# Nanobody designs against a Zymoseptoria tritici PH domain-containing protein

Target sequence: MASLRDDHESKPSLSAMFSNFTSADVTKWLENMEALLIQAQGYLMDSITTPDQHTQAEQRQMQDANQKFKLAKIAAARAGYLPGGEPDGRSQAELHQEMVELLEQLMTTIMLVSETAQVRRVAMVGSRSDGK

Starting nanobody, numbered sequentially along the chain: QVQLQESGGGSVQPGGSLTLSCAASGYTYRFRLIGWFRQAPGKENEGVAAIISGNGFTTYADSVKGRFTISRDNAKDTVYLRMNSLKPEDTAIYYCASKVVDLVTLRALDYWGQGTQVTVSS

All structures and effects on binding described here were computed, not measured.

## The CDR3 base, CDR1 and CDR2

The first design made the change K99->G in CDR3, where the lysine lay against the target's L14, M107 and M111 and formed a salt bridge with E104. The modelled interaction got weaker, and no reliable pose emerged. Glycine probably gave up both the long chain's packing and the charge pairing.

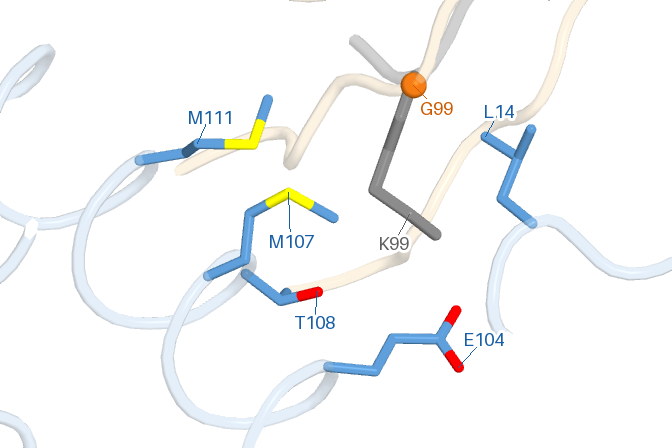
K99->G overlaid on the earlier pose near target L14, E104, M107 and M111, with the old side chain gray, the new residue orange and the target blue. Here and below, any dashes link polar atoms that lie close in one sampled model; only those that persist from model to model count as bonds in the text.

R32->Y replaced a CDR1 arginine that only grazed the target's M111. This was predicted to boost binding and became the baseline. The tyrosine was just as peripheral. Elsewhere, binder W112 gained contact with target S13, while binder F31 and A50 lost packing on target E115 and M17, respectively. These contacts did not explain the gain.

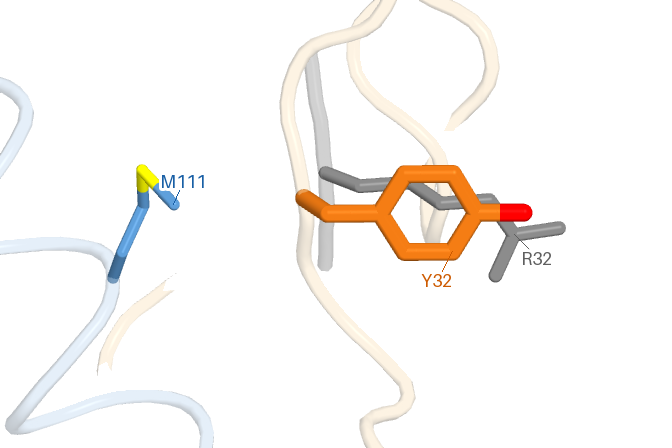
R32->Y beside the target's M111.

F31->G removed a CDR1 ring that rested on the target's S114 and Q118, at a position whose backbone hydrogen-bonded to E115. The design was a far poorer predicted binder, with no dependable pose. Losing the ring's surface and loosening the backbone may both have unsettled the loop.

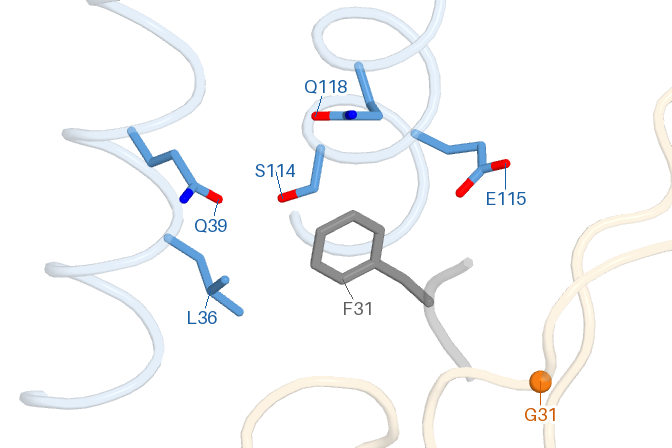
F31->G overlaid on the earlier pose near target S114, E115 and Q118.

F31->L + K99->Y altered that same ring along with the lysine touching the target's L14, M107 and E104. By the model, the pair was much less likely to bind, and its placement was uncertain. Leucine offers less flat surface and tyrosine cannot form a salt bridge, but their effects could not be separated.

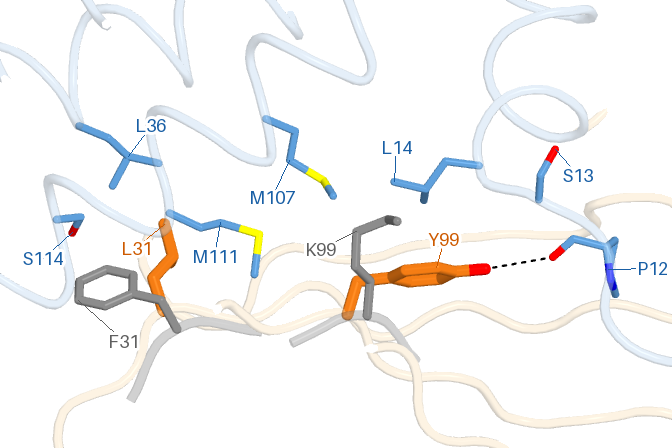
F31->L + K99->Y near target L14, L36, M107, M111 and S114.

In CDR2, I52->D replaced an isoleucine packed against the target's W29. Predicted binding fell sharply, and the model found no convincing pose. A carboxylate was probably a costly substitute for hydrocarbon against the tryptophan ring, since it must shed water to sit there.

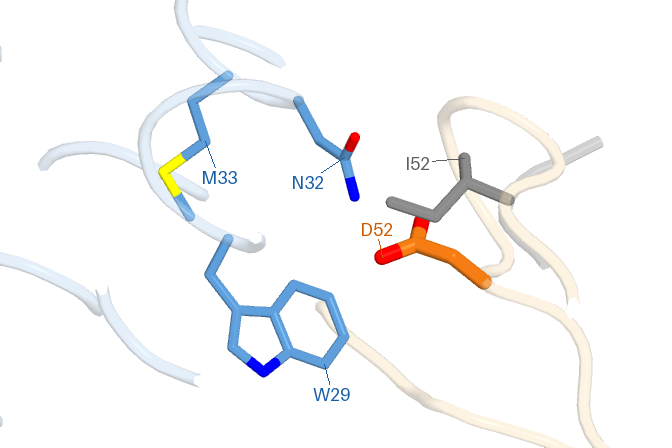
I52->D beside target W29, N32 and M33.

## Around the target's E115 and L14

R30->S + T105->R changed one residue each in CDR1 and CDR3. R30 touched the target's Q118 and hydrogen-bonded to E115 through its backbone, whereas T105 had no consistent contact. The modelled interaction got stronger, and both changes entered the baseline.

S30 also hydrogen-bonded to target E115, while R105 had no steady partner. Binder F31 regained its packing on E115, and binder N55 bonded to target N32. A compact serine may have let CDR1 settle against the helix, though neither change was tested alone.

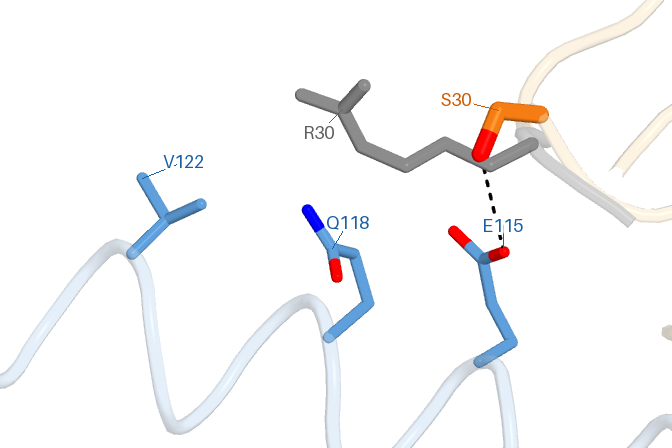
R30->S near target E115 and Q118.

L103->R put a positive charge in CDR3 where leucine had leaned on the target's E115. The result was a poorer predicted binder. Arginine touched target E115 and V119 without forming a salt bridge. Binder W112 reached target K11, but binder F31 lost its packing on E115, so the longer side chain may have disturbed its neighbours' fit.

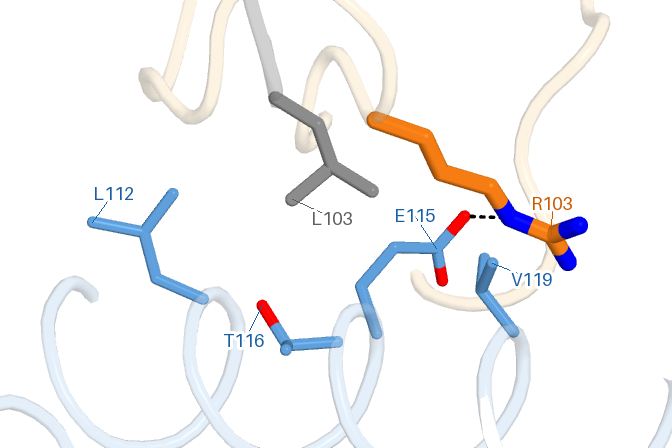
L103->R near target L112, E115 and V119.

D110->V replaced a CDR3 aspartate that touched the target's L14 and sat close to the like-charged E104. The change was predicted to diminish binding greatly. Valine kept the L14 contact and removed the charge conflict, and binder K99 gained a hydrogen bond to target T108. The contacts did not account for the loss; the aspartate may have supported the loop's own shape.

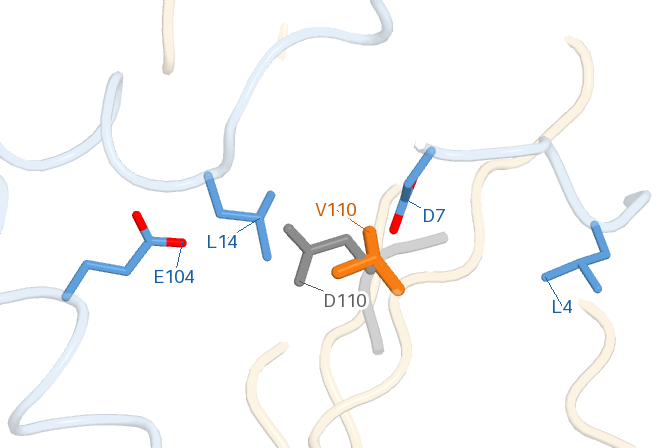
D110->V near target L14 and E104.

S30->K + D110->R introduced two positive charges, replacing the serine bonded to the target's E115 and the aspartate beside L14 and E104. The modelled interaction became far weaker and yielded no trustworthy pose. Nearby acidic residues were evidently not enough to make the pair favorable, though this design could not show which change was responsible.

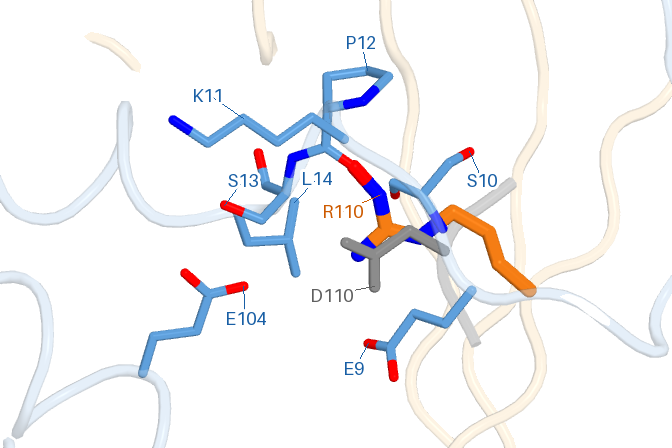
D110->R near target P12, S13, L14 and E104.

S30->K was then made alone, again replacing the hydrogen-bond partner of the target's E115. It too was a much poorer predicted binder. Lysine only brushed E115, while binder Y29 lost contact with that residue and binder F31 came away from target L36 and S114. A long side chain here seemed to disrupt the seating of CDR1.

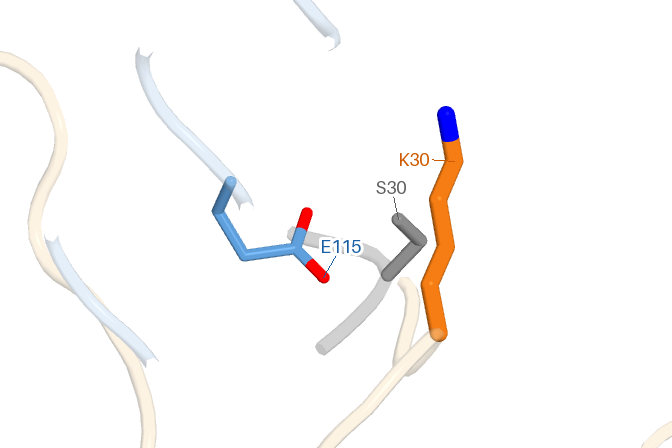
S30->K beside the target's E115.

S30->P placed a rigid ring at the same position bonded to the target's E115. By the model, binding became far less likely. Proline touched E115 without a hydrogen bond. Binder L33 gained target M111, but binder Y29 and F31 lost target E115 and L36, respectively. Having neither a hydroxyl nor a backbone NH, proline probably could not anchor the loop.

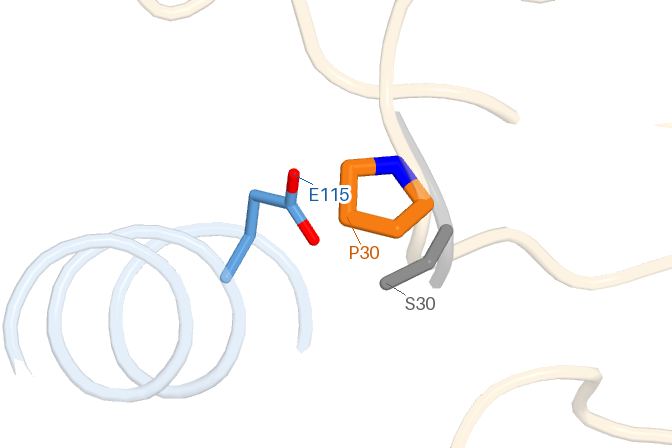
S30->P beside the target's E115.

## The charged residues facing the target's E104

D110->E lengthened the acidic side chain next to the target's L14 and E104 by one carbon. This was predicted to diminish binding. Glutamate kept both the L14 contact and the like-charge proximity to E104. Its loss was smaller than valine's, suggesting that the negative charge was useful and that its exact reach also mattered.

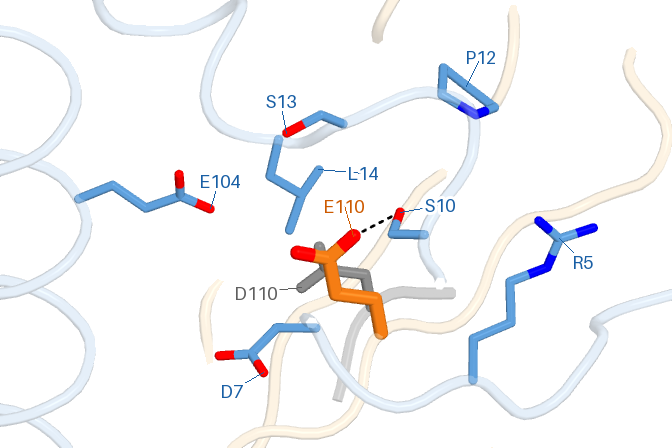
D110->E near target P12, L14 and E104.

D110->M offered a flexible, nonpolar replacement for the aspartate beside the target's L14 and E104. The modelled interaction weakened drastically, leaving no reliable pose. As with valine, a greasier neighbour for L14 apparently could not replace whatever the carboxylate contributed.

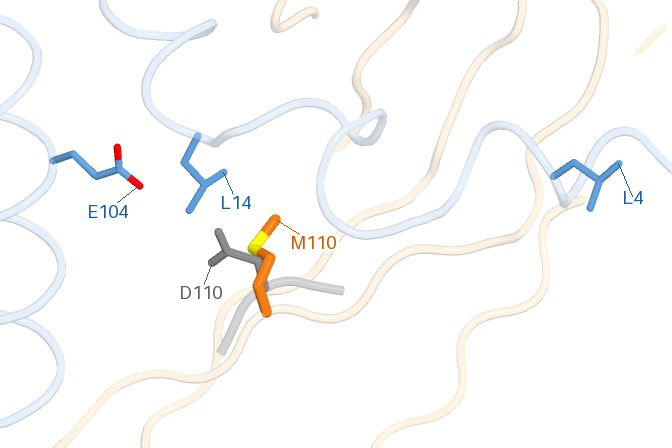
D110->M near target L4, L14 and E104.

K99->E reversed the charge of the lysine that paired with the target's E104 and lay across L14, M107 and M111. The design was much less likely to bind, by the model, and could not be placed with confidence. Glutamate would face repulsion from target E104 and possibly the binder's own D110. Every replacement tried here lacked lysine's combination of a long hydrocarbon stem and a positive tip.

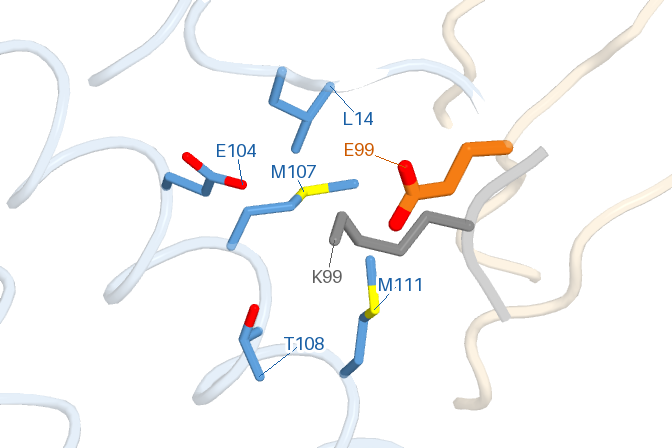
K99->E near target L14, E104, M107 and M111.

## The loops facing the target's T108 and S114

A108->G removed a CDR3 methyl group that pressed on the target's T108. It gave a better predicted binder and was carried forward as the baseline. Glycine scarcely touched T108, while the binder's framework residue E46 gained a hydrogen bond to target N20. Extra room or backbone freedom may have let the nanobody sit more favorably.

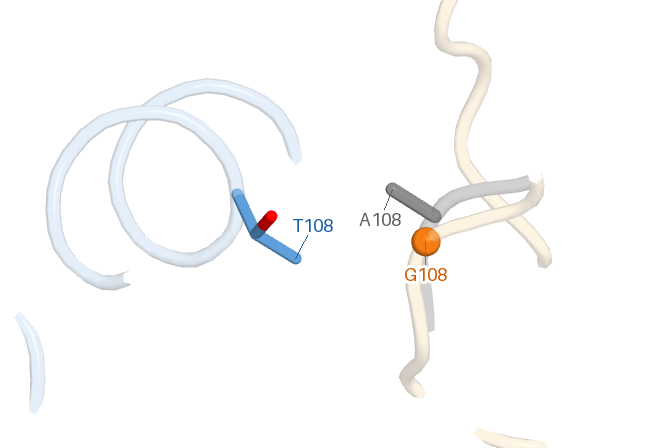
A108->G beside the target's T108.

F31->R replaced the ring that now contacted the target's L36, S114 and E115. The modelled interaction got weaker. Arginine kept the backbone bond to E115, packed on S114 and E115, and added a hydrogen bond to S114, but lost L36. Its length may explain why it fared better than glycine had, while the ring seemed the best fit for this partly nonpolar patch.

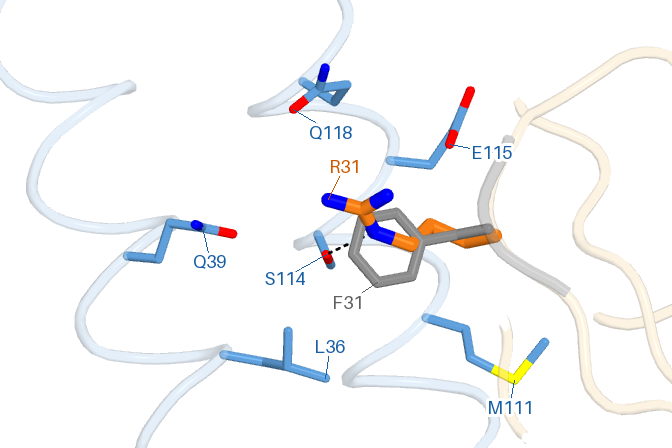
F31->R near target L36, S114 and E115.

G108->S + D110->S changed the glycine skimming the target's T108 and the aspartate beside L14 and E104. Together they were predicted to diminish binding severely. The pose shifted, and the serines made only marginal contact with target T108 and L14. Binder L106 gained target L112, but binder Y29, L33 and E46 lost target E115, M17 and N20, respectively. The loss resembled those of other changes at 110, though neither serine was tested alone.

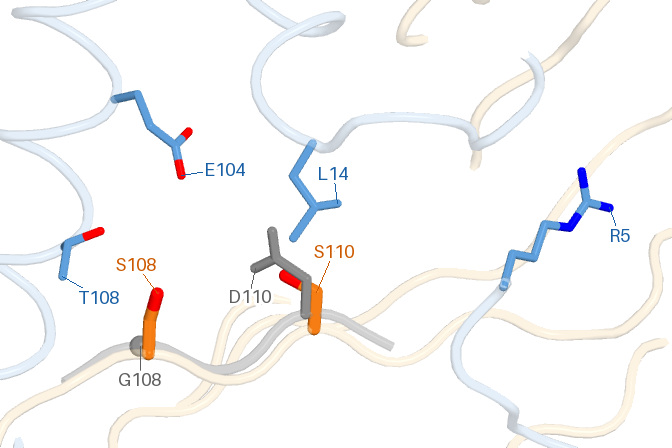
G108->S + D110->S near target L14, E104 and T108.

## The whole interface

The best design carried R30->S + R32->Y + T105->R + A108->G. It was a far better predicted binder than the starting nanobody, and its interface was modelled with confidence.

Final sequence: QVQLQESGGGSVQPGGSLTLSCAASGYTYSFYLIGWFRQAPGKENEGVAAIISGNGFTTYADSVKGRFTISRDNAKDTVYLRMNSLKPEDTAIYYCASKVVDLVRLRGLDYWGQGTQVTVSS

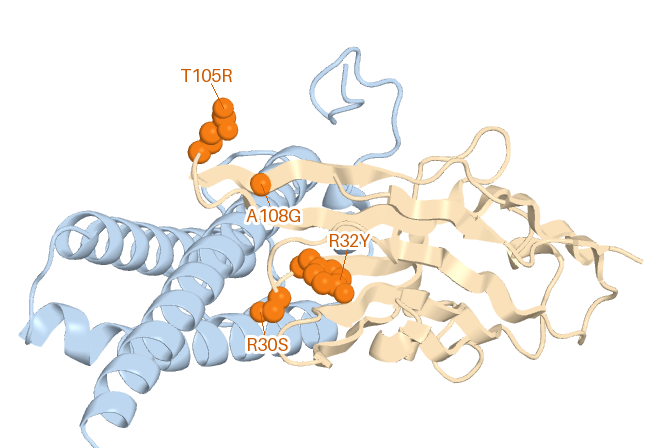
The final complex, with the target pale blue, the binder pale orange and side chains that differ from the start as orange spheres.

The predictions favored a CDR1 seated on the target's E115, with a small hydrogen-bonding serine at binder position 30 and an aromatic ring at 31 reaching target L36 and S114. In CDR2, they favored nonpolar I52 against target W29. The binder's L33, F37, F57, V101 and W112 supplied further packing but were never varied.

In CDR3, the model preferred lysine at 99, which in the final design lay across target L14, M107 and M111 and hydrogen-bonded to T108, though the salt bridge to E104 no longer appeared. It also preferred leucine at 103, glycine at 108 and aspartate at 110, despite that aspartate's like-charged neighbour. Y32 and R105 were retained without a clear contact role.

The predictions argued against stripping the side chains from binder positions 31 or 99, putting an acid at 52 or 99, placing lysine or proline at 30, and replacing D110. They also gave no support to adding positive charge at 30, 31 or 103 merely because the target's E115 was close.